The starting design was a 91-residue helical minibinder, set against a strand-and-loop surface of a bacterial Nudix hydrolase domain-containing protein. All structures and binding effects described here came from computation, not from experiment.

Target sequence: MPILCVDALIVYEGKCLLLLRDNEPAKGTYWFPGGRVKKNELIKDAVLRKVKEETNLTCVFEKIISVEETLFDKQGDMTTDVHTVNVCCLLHPVNIEDLKVDRLHSGFRWVDALDASYHQGINNPLALLGYV

Starting binder: ESIFKKLSKKFLTIVFFIFYKMGDYGEEGMSYEDAKKMLQNAKSETVIKKIASRVKEYLKENPDENPVIIKALKELLEVLEKLLEKLKEKQ

Predicted starting complex, target first:
């Protein structure tokens, strides 16, 4: 069964936030803040919740940009393959000075371009925002 | 840096929030870019008063709002009131 997730494209001064994952799947790669949508939780509420948890940012939701999919074969200490459906949301931060990544991420990066090392689930929504 | 430039940069997100939440712009209403254009061109007392009025109304009706949002709204209101005083001094 695929997992319904949200991804947050947080845009500040023309750049978008990526976090360096410290957990599987995709440990050691850059991804948007995000995660699973809970039962009875709206997409908007899920993305705002995950952003606060992972970055300490309070954001304002603008719109859904796209839906992206990921397929990860079993990795590291995972017990199964992972298939996600990710609703990508455009957000704007209110409290940029409070940015602090959680313990599940080892760093962050503000980007203004696509990169061949990013998964297509990262590059596609970035391209839709106009990054090249 | 001028108070107008500070308004259009520092408070853009919270101005977008207030117009998005207060319903002046429906689901197809004000975009973030529209809010940016409004603030870049906001030199009239009328626009400043409109924003201040909406901030006051929102704060009154939503006491349980996120504290970060509340703080940002209150800071915006202080700046708007200083702008209104400045405009009166030039009359």
């Amino acid at each position: 069964m695929p997992i319904l997730c949200v991804d947050a494209l947080i845009v500040y001064e023309g750049k978008c936030l990526l976090l360096l994952r410290d957990n599987e799947p995709a440990k050691g790669t850059y991804w948007f803040p995000g995660g699973r949508v809970k039962k009875n939780e709206l997409i908007k509420d899920a993305v705002l919740r995950k952003v606060k948890e992972e970055t300490n940012l309070t954001c304002v939701f603008e719109k859904i940009i796209s839906v992206e999919e990921t397929l990860f074969d079993k990795q590291g200490d995972m017990t199964t393959d992972v298939h996600t459906v990710n609703v990508c949301c455009l957000l704007h931060p209110v409290n940029i000075e409070d940015l602090k990544v959680d313990r599940l991420h080892s760093g962050f990066r503000w980007v203004d371009a696509l990169d061949a090392s990013y998964h297509q689930g990262i590059n596609n929504p970035l391209a839709l925002l106009g990054y090249v | 840096e001028s108070i107008f430039k500070k308004l259009s940069k520092k408070f853009l997100t919270i101005v977008f929030f207030i117009f998005y939440k207060m319903g002046d712009y429906g689901e197809e209403g004000m975009s973030y870019e529209d809010a940016k254009k409004m603030l870049q061109n906001a030199k009239s007392e009328t626009v400043i008063k409109k924003i201040a009025s909406r901030v006051k109304e929102y704060l009154k009706e939503n006491p349980d709002e996120n504290p970060v949002i509340i703080k940002a709204l209150k800071e915006l209101l202080e700046v708007l009131e200083k702008l209104l005083e400045k405009l009166k001094e030039k009359q």

On binder helix 1, T13 lay against the target's V60, H92, P93 and V94 and hydrogen-bonded to the P93 backbone. F16 covered target V60 and E62, F17 also met V60, and K21 sat near the target's like-charged K44. From helix 3, Y32 touched target H92 and made a backbone hydrogen bond to E62. On helix 5, V68 contacted target T58, V94 and N95, with I69 also on T58. This was the first working design, and a variant replaced it only when predicted to be better.

## Variant 1

What S31I/V68E did to predicted binding was weaken it sharply. Binder E68 kept target T58 but lost V94 and N95, and it approached target D98, probably a repulsive pairing. Loop position 31 only grazed target E62, as before.

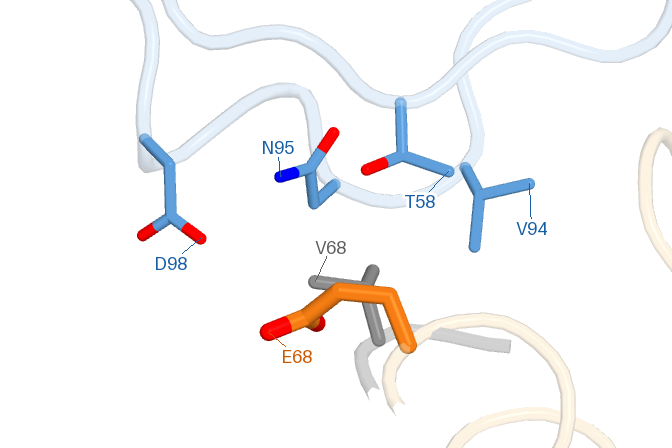
V68E beside target T58, V94, N95 and D98, with the old side chain gray, the new one orange and target residues blue. The close-ups each come from a single predicted structure, whose polar contacts are dashed; a bond that most other predictions lack is treated as absent in the text.

## Variant 2

Binding was modelled for S31A/V68P/I69S, which hurt it badly. On helix 5, P68 retained only target V94 and S69 lost T58, while A31 left target E62. The binder shifted, pulling its T13 off target V60 and P93. Proline's backbone constraints and serine's small size may both have contributed.

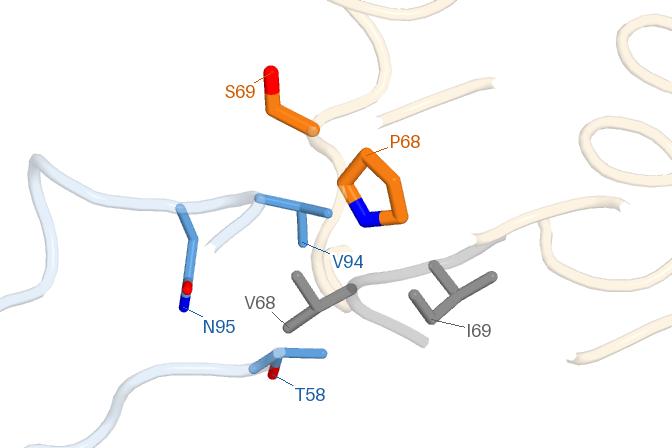
V68P/I69S with target T58, V94 and N95.

## Variant 3

With T13V/S31D/Y32S, predicted binding went far down. Binder V13, lacking threonine's hydroxyl, lost the hydrogen bond and its contacts with target P93 and V94. S32 kept its backbone bond but no longer reached target H92, and D31 put a negative charge near target E62. A new salt bridge from binder K9 to target E13 evidently did not compensate.

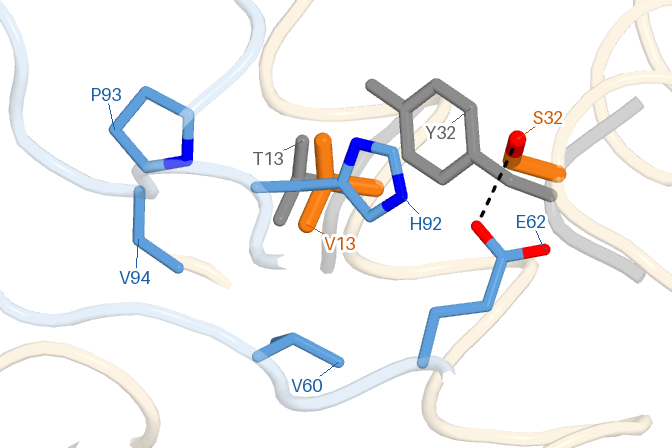
T13V/Y32S with target V60, E62, H92, P93 and V94.

## Variant 4

The computed call for F17L/V55A/V68A was that binding fell. Binder L17 still met target V60, but the shorter A68 reached only T58, and binder Y32 lost its bond to target E62. Position 55, on helix 4, had no lasting target contact either way.

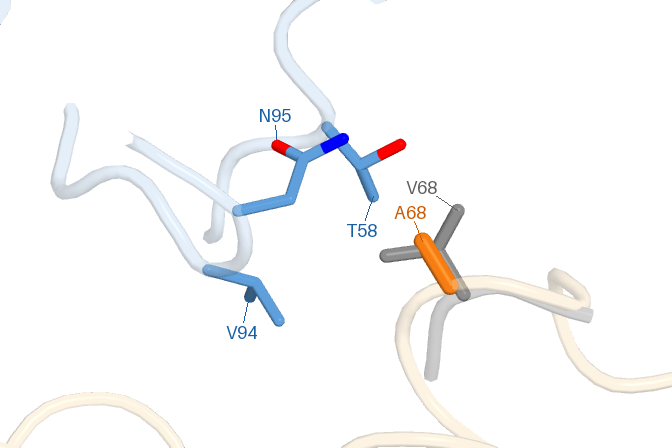
V68A with target T58, V94 and N95.

## Variant 5

In the K21M/Y32G variant, predicted recognition of the target was much poorer, and the binder could not be placed reliably. Methionine removed a charge near target K44, seemingly a benefit, but glycine removed the ring against target H92 and may have loosened helix 3.

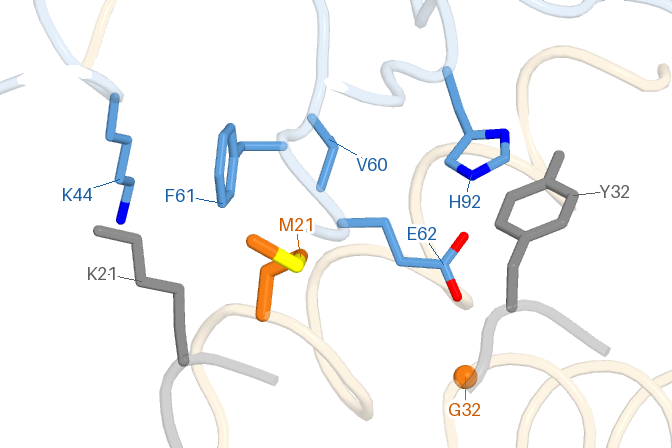
K21M/Y32G overlaid on the earlier pose, with target K44, V60, F61, E62 and H92.

## Variant 6

What F17A/V68A/E81K did to modelled binding was reduce it greatly, leaving no trustworthy pose. The alanines trimmed nonpolar surface from two helices at once, opposite target V60 and V94. The charge reversal at binder 81 lay outside the interface.

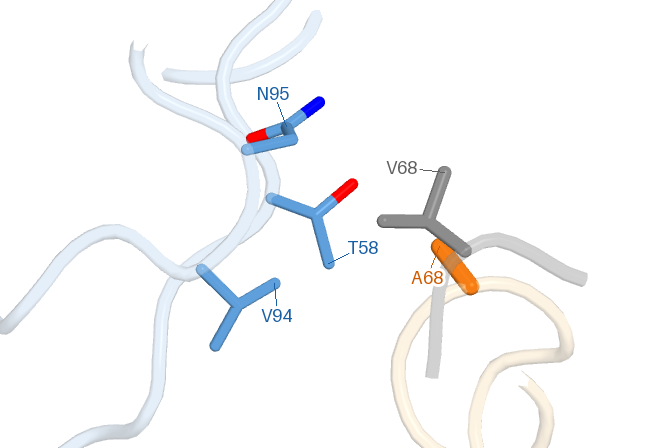
V68A with target T58, V94 and N95.

## Variant 7

Binding was computed for V68L/A72V, which harmed it severely. Binder L68 kept all three target neighbors, and V72 only brushed target V94, as alanine had. Yet binder T13 lost target P93 and V94, so extra bulk on helix 5 may have displaced helix 1.

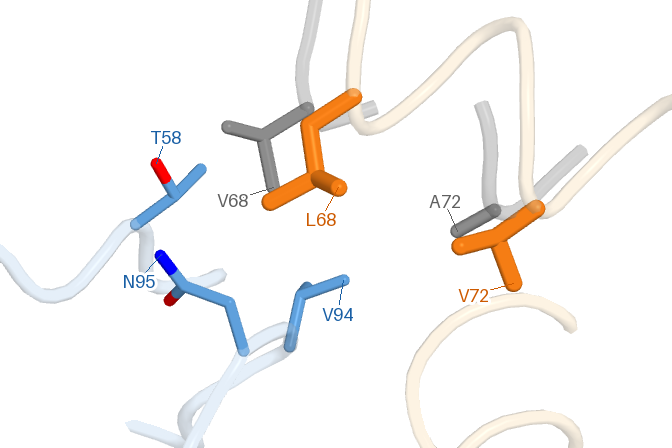
V68L/A72V with target T58, V94 and N95.

## Variant 8

With F17N/S31H/Y32E, expected binding dropped steeply, and no dependable pose emerged. Asparagine offered a polar group to the target's nonpolar V60, while glutamate replaced a ring with an acid near target E62. Either mismatch could have mattered, as could the bulkier binder H31.

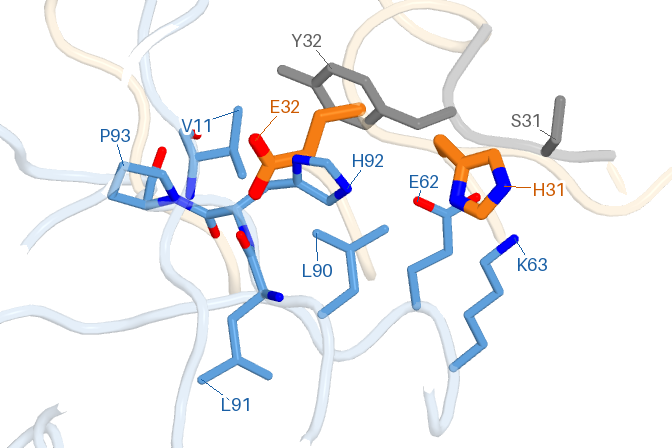
Y32E/S31H overlaid on the earlier pose, with target E62, K63, H92 and neighbors.

## Variant 9

The predicted call for F16W/S31A/Y32L was that binding was far down. Binder W16 added target H92 to its contacts, but L32 lost the backbone bond to target E62, and A31 lost its light touch there. Binder T13 came away from target V60 and P93, perhaps crowded out by the larger ring.

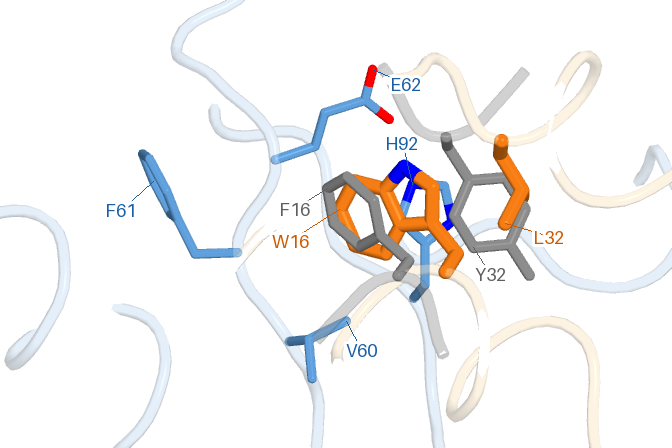
F16W/Y32L with target V60, F61, E62 and H92.

## Variant 10

In the F17V/Y20V variant, modelled recognition was far weaker. Binder V17 still touched target V60, but V20 lost tyrosine's glancing contact with target F61 and E62, and binder V68 left target V94. Two beta-branched residues may also have destabilized helix 1. The starting design remained the working design.

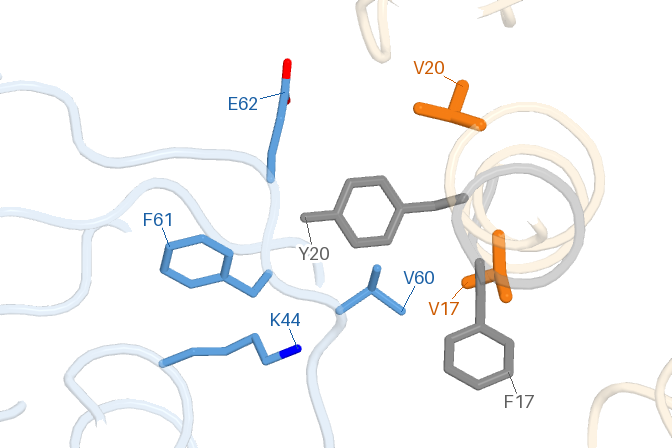
F17V/Y20V with target K44, V60, F61 and E62.

## Variant 11

What F17L/Y20Q/Y32F did to predicted binding was strengthen it. Binder Q20 hydrogen-bonded to the backbone of target F61, a natural job for a flexible amide. L17 stayed on target V60, F32 preserved both of tyrosine's contacts, and binder F16 gained target H92. The new bond was a plausible cause, though no change was tested alone. This became the working design.

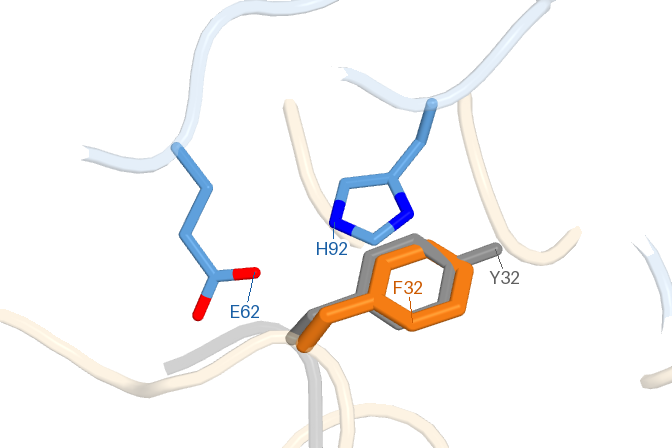
Y32F with target E62 and H92.

## Variant 12

Binding was modelled for S31P/F32Q/V68Q, which damaged it heavily and left the pose uncertain. Glutamines replaced the nonpolar side chains facing target H92 and T58, and proline may have distorted the loop leading into binder helix 3.

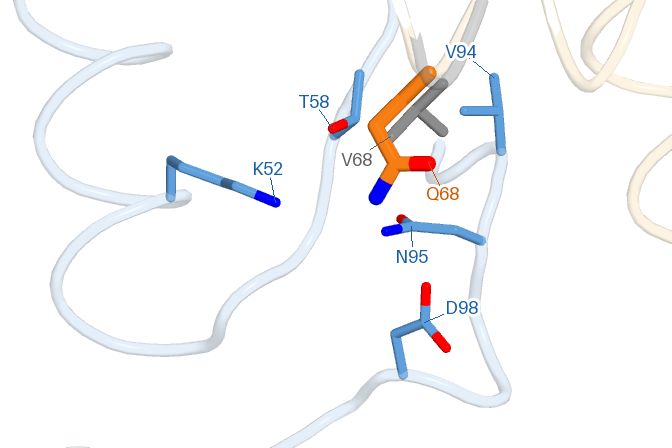
V68Q with target K52, T58, V94, N95 and D98.

## Variant 13

With D24T/Y25P, predicted binding went up, and both changes joined the working design. Neither position held a steady target contact before or after, so contacts did not explain the gain. Proline often suits the beginning of a helix and may have steadied binder helix 2.

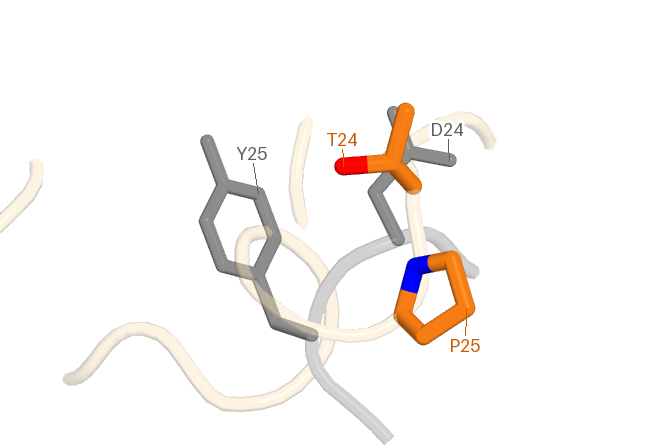
D24T/Y25P, with no target residue near enough to draw.

## Variant 14

The computed call for L17V/K21R/I69Y was that binding was much lower, with no reliable placement. Valine shortened the side chain facing target V60, arginine kept a positive charge near target K44, and tyrosine may have been too large beside target T58.

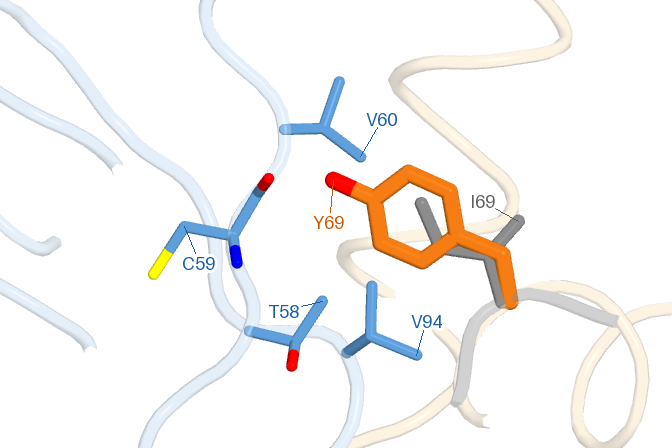
I69Y overlaid on the earlier pose, with target T58, C59, V60 and V94.

## Variant 15

In the T13I/F32N/V68I variant, predicted recognition was far poorer, and the pose was unresolved. Isoleucines added bulk at binder 13 and 68, opposite target P93 and T58 respectively, while asparagine removed the ring against target H92. Their separate costs could not be told apart.

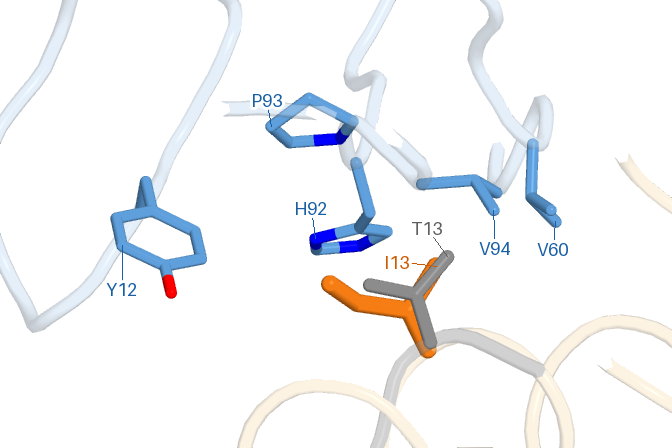
T13I with target Y12, V60, H92, P93 and V94.

## Variant 16

What K9D/I14A/V47M did to modelled binding was improve it, giving a new working design. Binder K9 had only skimmed target E13, whereas D9 lay against Y12 and E13 and made backbone hydrogen bonds with E13, despite their like charges. Binder A14 gave up target V94, which binder A72 now contacted, and M47 stayed outside the interface.

Binder K10 gained a salt bridge to target E97, although binder E75 also approached that acid and T13 lost its hydrogen bond. The smaller side chain at 14 may have let the helices settle into a better overall fit.

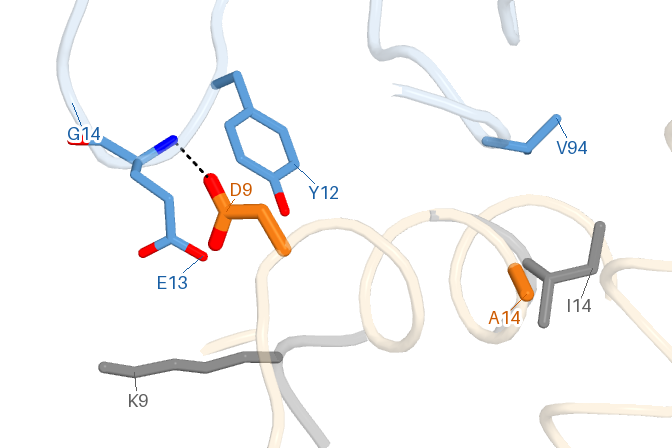
K9D/I14A with target Y12, E13, G14 and V94.

## Variant 17

Binding was computed for V15I/V68A, which neither helped nor hurt appreciably. Binder A68 kept target T58 and lost N95, while position 15 remained out of contact. Valine at 68 therefore seemed dispensable in this background, perhaps because binder A72 covered target V94. Neither change was kept.

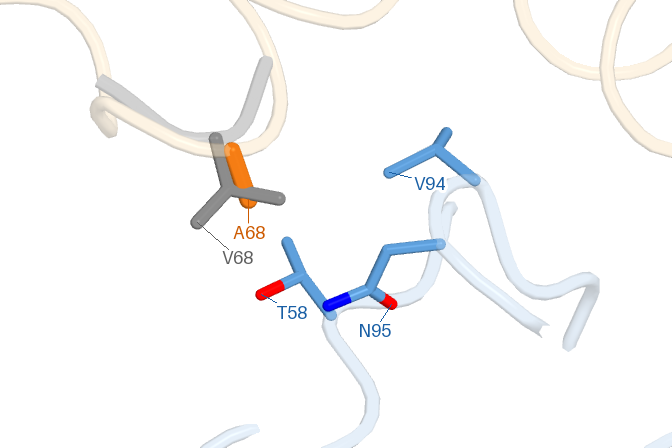
V68A with target T58, V94 and N95.

## Variant 18

With D34E/N66D/E89A, predicted binding stayed about level. Binder loop residue 66 traded a faint contact with target T58 for a salt bridge to K52, while 34 and 89 made no steady contact. Exposed salt bridges often yield little because water competes for both charges. The working design stood.

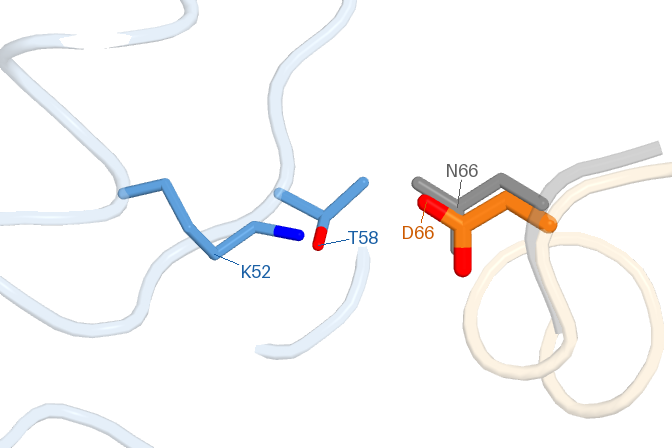
N66D with target K52 and T58.

## What the predictions favor

The best design was variant 16, carrying K9D/I14A/F17L/Y20Q/D24T/Y25P/Y32F/V47M. Its modelled interface was confident, and its predicted binding was far better than the start's.

Final binder: ESIFKKLSDKFLTAVFLIFQKMGTPGEEGMSFEDAKKMLQNAKSETMIKKIASRVKEYLKENPDENPVIIKALKELLEVLEKLLEKLKEKQ

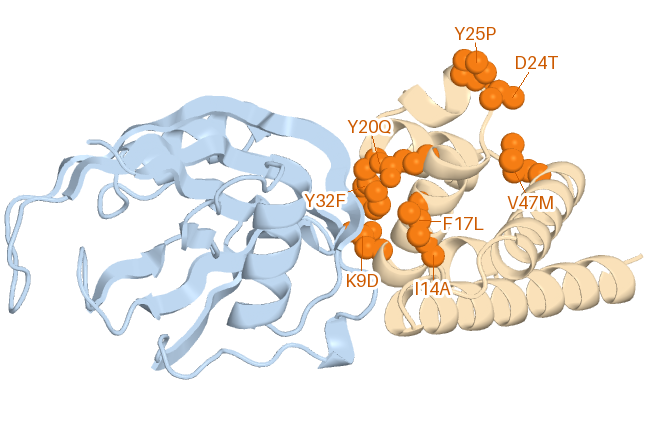
The final complex, with the target pale blue, the binder pale orange and side chains that differ from the start as orange spheres.

The predictions favored a snug, largely nonpolar cover over target V60, H92, P93 and V94. On the binder, that meant a compact threonine at 13, even without its hydrogen bond, phenylalanine at 16, leucine or phenylalanine at 17, and an aromatic ring at 32. Helix 5 did best with valine or alanine at 68 and isoleucine at 69 against target T58, and alanine at 72 against V94. Around the rim, the favored design had polar partners: Q20 for the target's F61 backbone, D9 for its E13 backbone and K10 for E97.

The predictions argued against removing the ring at binder 32, shrinking 17 below leucine, enlarging 13, 16, 69 or 72, and putting bulk, polar groups or proline at 68. Because changes always came in groups, these were patterns across variants, with no single substitution isolated.